# Sequence changes in a minibinder against an ArsR-type domain

The target is the HTH arsR-type domain-containing protein from *Methanobacterium*. Proteins of the ArsR family are typically DNA-binding transcriptional regulators. The structures and binding effects described here come from computation, not from measurement, and whether any of these designs binds in reality is unknown.

Target sequence: MKIDEIKNCCNIELDEISRLKKLLSNSYDELEFNKKTEIFKAISDPTRLQILSLLTLRDLYVCEIMAVLDKPQSTISHHLNVLKNAGFIEGHKEGIWTLYGLKNPEILILIDKLCDPIQ

The binder is a minibinder of 69 residues, built mainly from three helices.

Starting design: SRESYEAVDRDAGRMKMEQKADPEKMRRIARKIARASPEEAERYLEAARIVLPPETVEEIERLAEELRQ

In the predicted complex, the starting design lays helix 1 and helix 2 against the target. On helix 1, binder K25 forms a salt bridge with target E94 and rests against Y61 and W97, while M26 and I29 also meet W97. Further along, R28 pairs with E64 and hydrogen-bonds to the backbone of D59, although it lies close to the like-charged R58. K32 forms a second salt bridge with E64. On helix 2, R43 hydrogen-bonds to the backbone of A67, Y44 covers E64 and A67, and A47, I50 and V51 meet a patch that includes C63 and M66. The loop residues L52 and P53, with T56 at helix 3, reach I96. The starting design serves as the first reference.

## 1. I50Y

Set against the target, the I50Y design shows no clear predicted change from the reference. Position 50 is on helix 2 of the binder, where isoleucine packs against target residues M66 and Q73. Tyrosine touches the same two residues. The likely reason for the similar result is that tyrosine, though larger and aromatic, still offers a mostly nonpolar surface to M66. The starting design remains the reference.

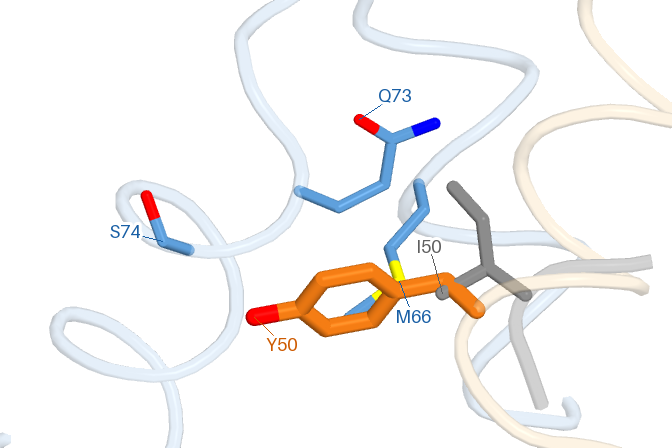
Close-up of I50Y, with the old side chain in gray, the new one in orange and target residues M66, Q73 and S74 in blue. These views use one predicted model apiece and draw its polar contacts as dashes; the text follows the consensus of the predictions, so the two can differ.

## 2. K25P

In terms of binding the target, K25P presumably makes the design superior to the reference. Position 25 lies near the start of helix 1. The lysine there packs on target residues Y61, E94 and W97 and forms a salt bridge with E94. Proline gives up the salt bridge but keeps its contact with Y61 and W97, and the binder shifts in its predicted placement. The contacts alone do not explain the gain, since a charged pair is lost. The design carrying K25P becomes the reference.

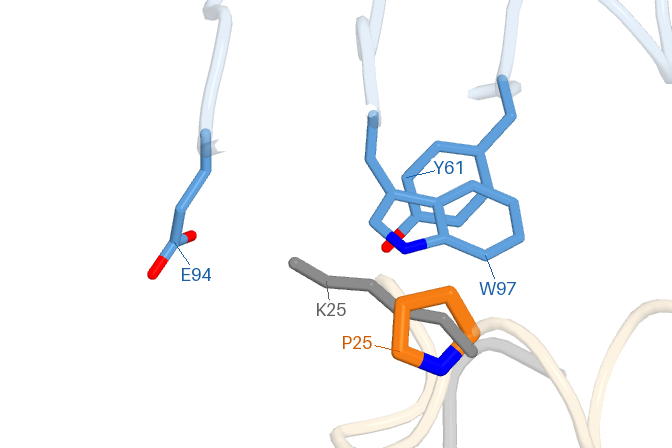
Close-up of K25P, with target residues Y61, E94 and W97.

## 3. R28I

It is R28I whose consequences are reported here: predicted binding worsens by a wide margin. In the reference, R28 on helix 1 forms a salt bridge with target E64, hydrogen-bonds to the backbone of D59 and packs on R58 and Y61. With isoleucine, the prediction no longer settles on a dependable placement of the binder, so no new contacts can be read. Isoleucine has neither charge nor hydrogen-bonding groups in its side chain, which probably leaves the polar partners unsatisfied. The mutation is not carried forward.

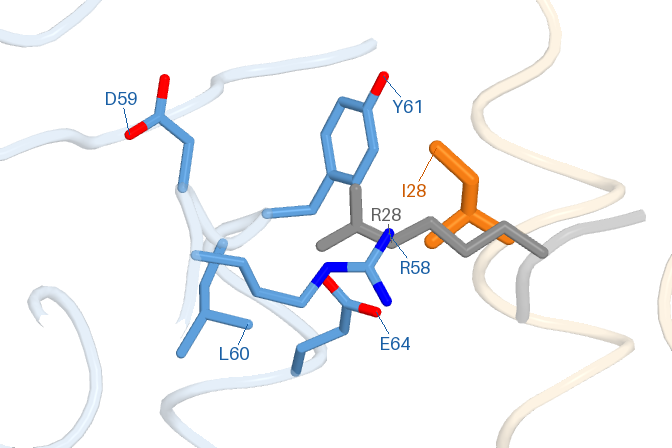
Close-up of R28I, with the variant laid onto the earlier design's pose and target residues R58, D59, L60, Y61 and E64.

## 4. R43E

According to the prediction, R43E makes the design far worse at holding the target. Arginine 43, on helix 2, hydrogen-bonds through its side chain to the backbone of target A67 and packs on A67 and D70. Once glutamate replaces it, the modelled complex loses its well-defined arrangement. A plausible reason is charge, because the mutation puts a negative side chain where the target already presents the acidic D70. The reference keeps R43.

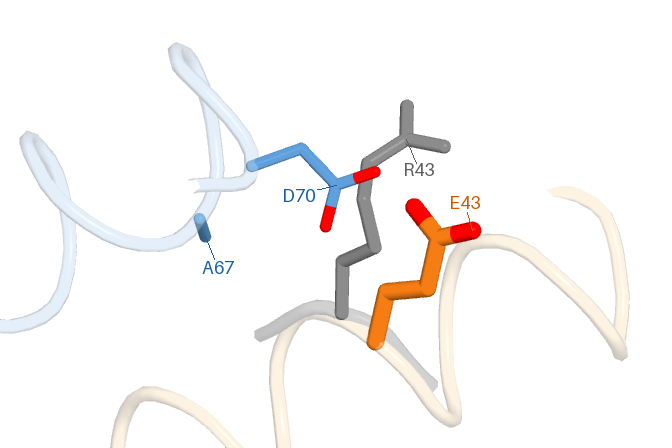
Close-up of R43E, with the variant laid onto the earlier design's pose and target residues A67 and D70.

## 5. R43W

Set against the target, the R43W design shows a large predicted regression from the reference. The position is the same as in the previous design, and so are the contacts at stake: the hydrogen bond to the backbone of A67 and the packing on A67 and D70. Tryptophan again leaves the prediction without a trustworthy binding arrangement. It is bulky and carries no positive charge, so it is probably a poor stand-in for arginine beside D70. R43 stays in place.

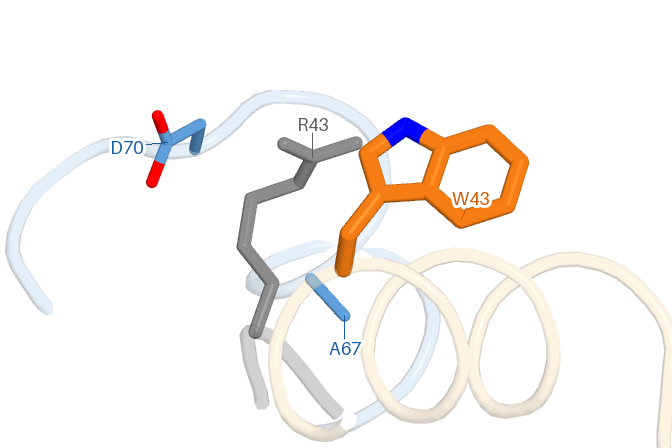
Close-up of R43W, with the variant laid onto the earlier design's pose and target residues A67 and D70.

## 6. P25I

In terms of binding the target, P25I presumably makes the design far inferior to the reference. The mutation acts on the proline introduced earlier, which packs on target residues Y61 and W97. Isoleucine is also nonpolar and might be expected to cover the same surface, yet the model gives no placement that can be relied on. The contacts do not explain this result. Proline's rigidity near the start of the helix may matter, but that remains a guess. P25 is retained.

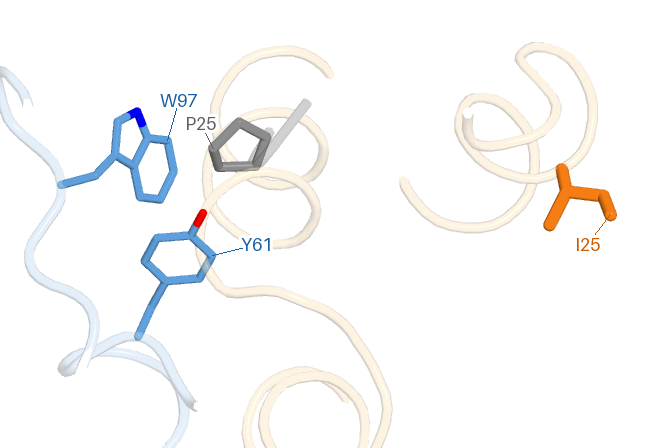
Close-up of P25I, with the variant laid onto the earlier design's pose and target residues Y61 and W97.

## 7. T56V

It is T56V whose consequences are reported here: predicted binding holds at about the same level. T56, on helix 3, packs on target residue I96. Valine makes the same contact, although the binder's predicted placement shifts somewhat. The two side chains are close in size and shape, which probably accounts for the small effect. The reference is unchanged and keeps threonine.

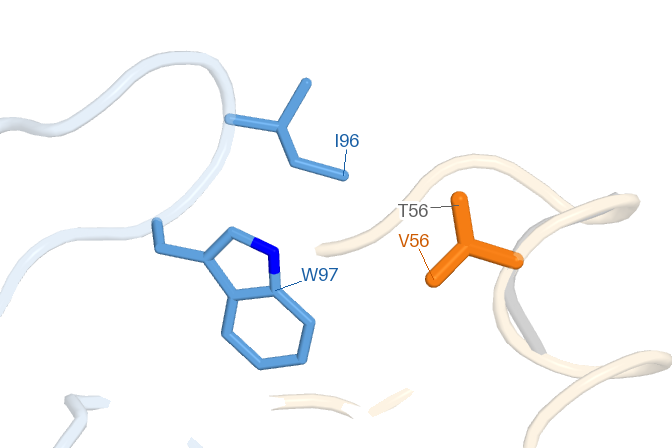
Close-up of T56V, with target residues I96 and W97.

## 8. K20R

According to the prediction, K20R makes the design far better at holding the target. Position 20 is in the loop before helix 1, and its lysine has no steady contact with the target. Arginine forms salt bridges with target residues D59 and E90. Nearby, binder residue M17 gains packing on E90, G91 and H92, while M26 loses its packing on W97. Both lysine and arginine are positively charged, but arginine's larger, branched end group is probably better suited to engaging two acidic residues together. The design with K25P and K20R becomes the reference.

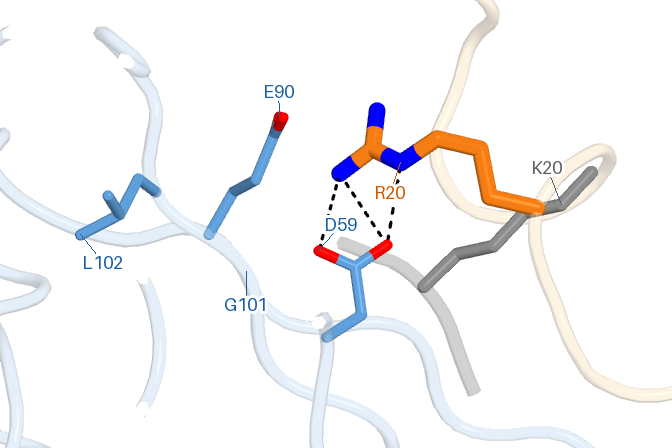
Close-up of K20R, with the old binder laid onto the new pose and target residues D59, E90, G101 and L102.

## 9. M17E

Set against the target, the M17E design shows a large predicted regression from the reference. M17, in the same loop as R20, now packs on target residues E90, G91, H92, L99, Y100 and G101. Glutamate keeps none of these contacts steadily. The loss spreads to its neighbors: E18 no longer packs on H92, and R20 loses its salt bridges with D59 and E90. Repulsion between the new negative charge and E90 is a likely contributor. M17 is kept.

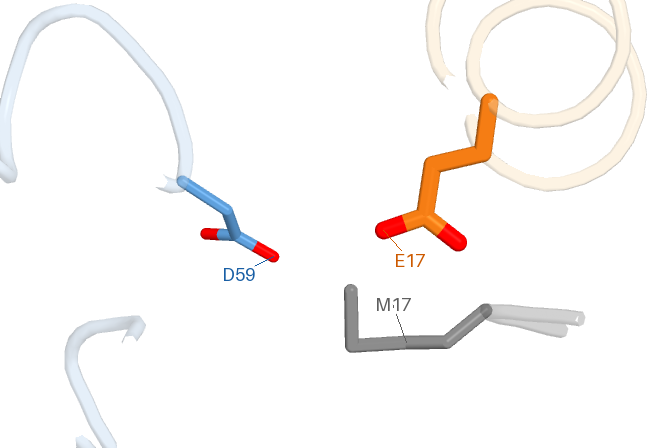
Close-up of M17E, with the old binder laid onto the new pose and target residue D59.

## 10. M17Y

In terms of binding the target, M17Y presumably makes the design inferior to the reference. Tyrosine still packs on target residues H92 and L99 and adds E94, but the methionine's contacts with E90, G91, Y100 and G101 are gone. Elsewhere, M26 regains packing on W97 and E18 loses H92. The bulkier, more rigid aromatic ring probably fits this stretch of the target less closely than the flexible methionine does. The reference stays as it is.

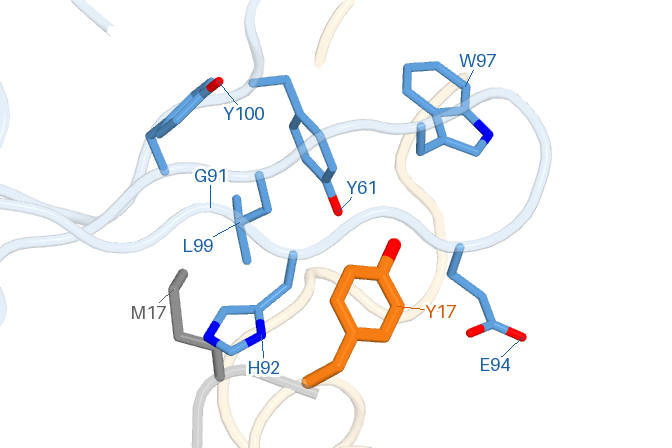
Close-up of M17Y, with target residues Y61, G91, H92, E94, W97, L99 and Y100.

## 11. R10Q

It is R10Q whose consequences are reported here: predicted binding holds at about the same level. R10 sits in the binder's leading loop and has no steady contact with the target. Glutamine has none either. The mutation removes a positive charge, but at a position that takes no lasting part in the interface, which fits the absence of a clear effect. R10 remains in the reference.

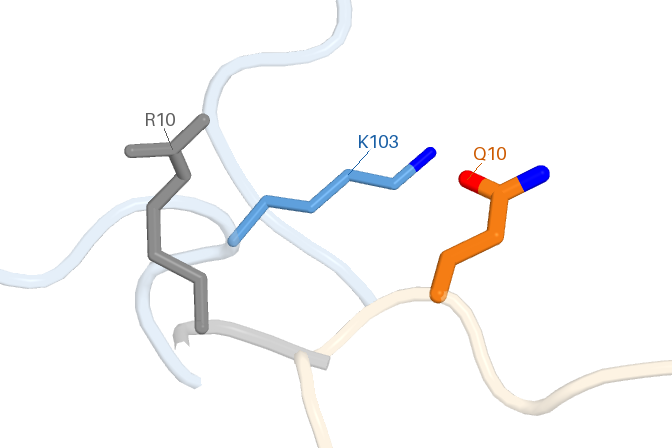
Close-up of R10Q, with the old binder laid onto the new pose and target residue K103.

## 12. A48L

According to the prediction, A48L makes the design far worse at holding the target. A48, on helix 2, only grazes target residue C63, so little direct contact is at stake. Even so, with leucine the model fails to give a convincing complex. The larger side chain may not fit in the space that alanine occupies, though the contacts cannot confirm this. Alanine is kept.

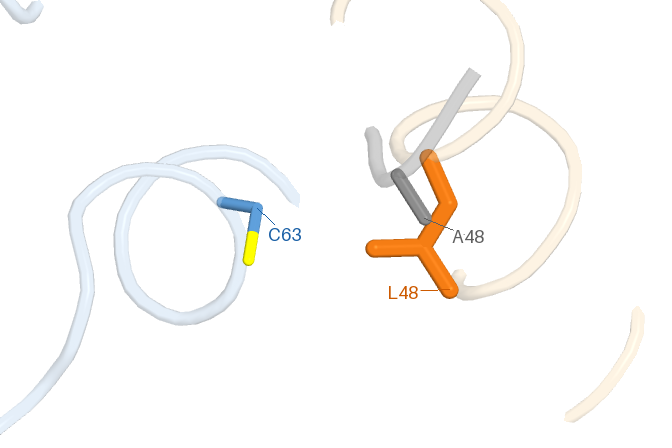
Close-up of A48L, with target residue C63.

## 13. M26N

Set against the target, the M26N design shows no clear predicted change from the reference. M26, on helix 1, makes only marginal contact with target W97. Asparagine forms a hydrogen bond to W97, and binder residue I60 also comes to pack on that tryptophan. These additions bring no visible benefit. Perhaps the new polar contact does little more than replace the weak nonpolar one. M26 stays.

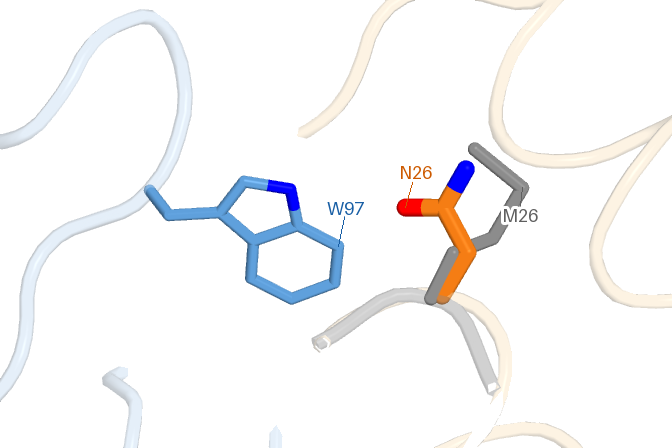
Close-up of M26N, with target residue W97.

## 14. Y44N

In terms of binding the target, Y44N presumably makes the design far inferior to the reference. Y44, on helix 2, packs its side chain on target residues E64 and A67. After the change to asparagine, the predicted complex has no arrangement that can be trusted. Asparagine is much smaller and lacks the aromatic ring, so it probably cannot cover the same surface. The reference retains tyrosine.

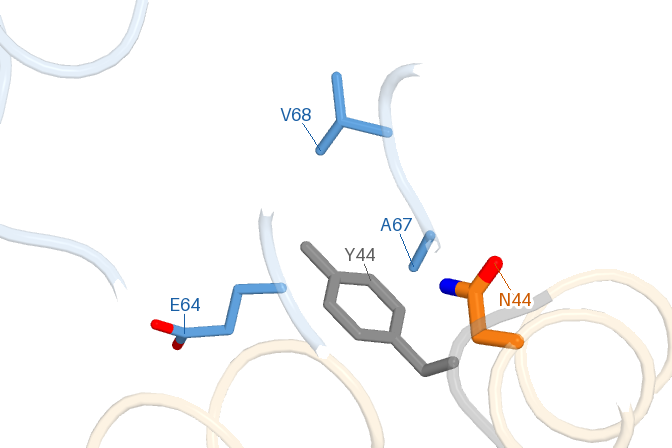
Close-up of Y44N, with the variant laid onto the earlier design's pose and target residues E64, A67 and V68.

## 15. K32L

It is K32L whose consequences are reported here: predicted binding worsens. K32, on helix 1, packs on target E64 and forms a salt bridge with it. Leucine still packs there but cannot form the salt bridge. Other packing disappears as well: M17 on G91, R43 on A67 and Y44 on E64. The most direct explanation is that an uncharged side chain leaves the acidic E64 less well matched. K32 is kept.

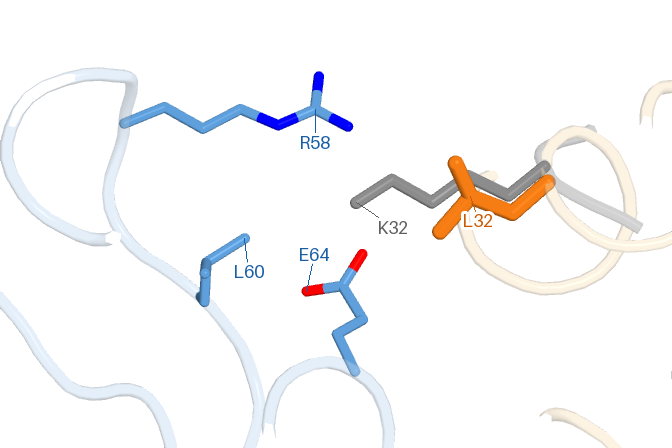
Close-up of K32L, with target residues R58, L60 and E64.

## 16. R28E

According to the prediction, R28E makes the design far worse at holding the target. The mutation returns to the arginine that bridges to E64, hydrogen-bonds to the backbone of D59 and packs on R58 and Y61. Glutamate could in principle suit the nearby R58, but the model offers no reliable complex. The reversed charge probably sets the binder against E64. The reference keeps R28.

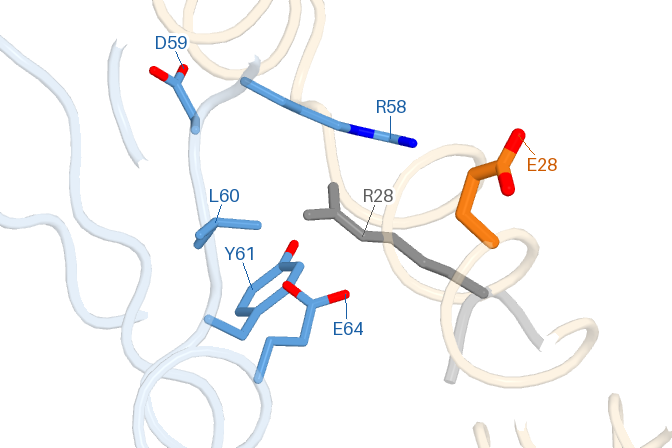
Close-up of R28E, with the variant laid onto the earlier design's pose and target residues R58, D59, L60, Y61 and E64.

## 17. M17D

Set against the target, the M17D design shows a large predicted regression from the reference. Aspartate, like glutamate before it, has no steady contact with the target, and the methionine's packing from E90 to G101 is lost. E18 again loses H92, and R20 loses both D59 and E90. A negative charge near E90 is again the likely problem. M17 remains.

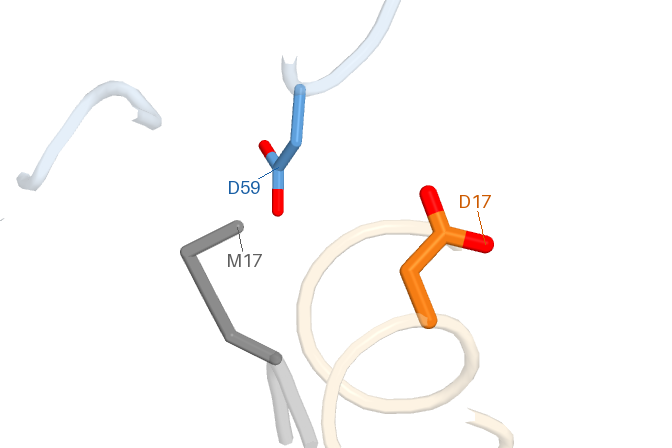
Close-up of M17D, with the old binder laid onto the new pose and target residue D59.

## 18. R28H

In terms of binding the target, R28H presumably makes the design far inferior to the reference. Histidine replaces the arginine that engages E64, D59, R58 and Y61, and no dependable placement follows. Histidine is shorter than arginine and usually only weakly charged near neutral pH, so it probably cannot take over the same role. The reference is unchanged.

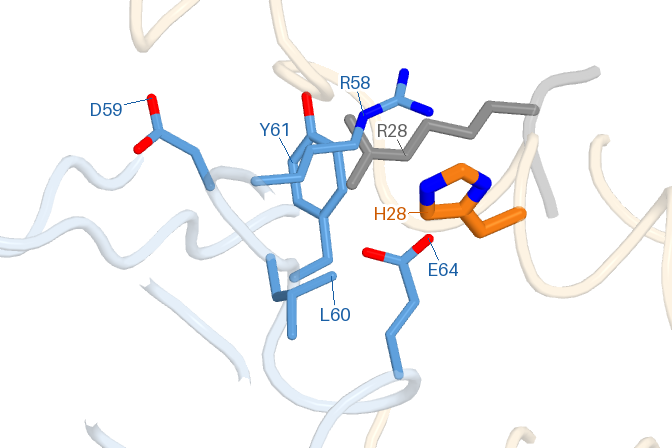
Close-up of R28H, with the variant laid onto the earlier design's pose and target residues R58, D59, L60, Y61 and E64.

## The best design

The best design overall is the one that combines K25P and K20R, and it is predicted to bind far better than the starting design.

Final design: SRESYEAVDRDAGRMKMEQRADPEPMRRIARKIARASPEEAERYLEAARIVLPPETVEEIERLAEELRQ

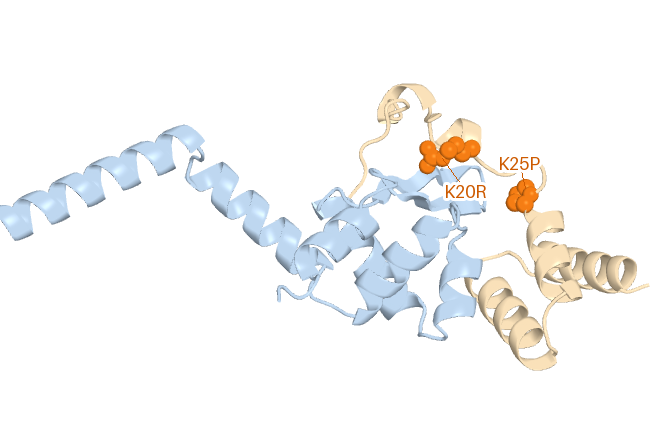
The whole final complex, with the target in pale blue, the binder in pale orange and the side chains that differ from the start as orange spheres.

## What this target wants from a binder

The predictions favor positive charge facing the target's acidic residues. Arginine at position 28 appears hardest to replace, since isoleucine, glutamate and histidine all fail there. Arginine is also favored at 43, beside A67 and D70, over glutamate and tryptophan. At 20 it outperforms lysine by reaching D59 and E90, and at 32 lysine is preferred to leucine opposite E64.

Nonpolar and aromatic contacts matter alongside these charges. A flexible methionine at 17 suits the stretch from E90 to G101: tyrosine is predicted to be worse there, and the acidic residues much worse. Tyrosine at 44 is favored over asparagine for covering E64 and A67. Proline is the best of the three residues seen at 25, for reasons the contacts leave open.

Positions 10, 26, 50 and 56 each tolerate the one mutation tried, so they look like less promising places to seek large gains. The main things to avoid are acidic side chains near E90, E64 and D70, and added bulk at position 48, where leucine fares badly in place of alanine. I29, A47, V51, L52 and P53 also touch the target, but with no mutations tried there, their importance remains untested even in prediction.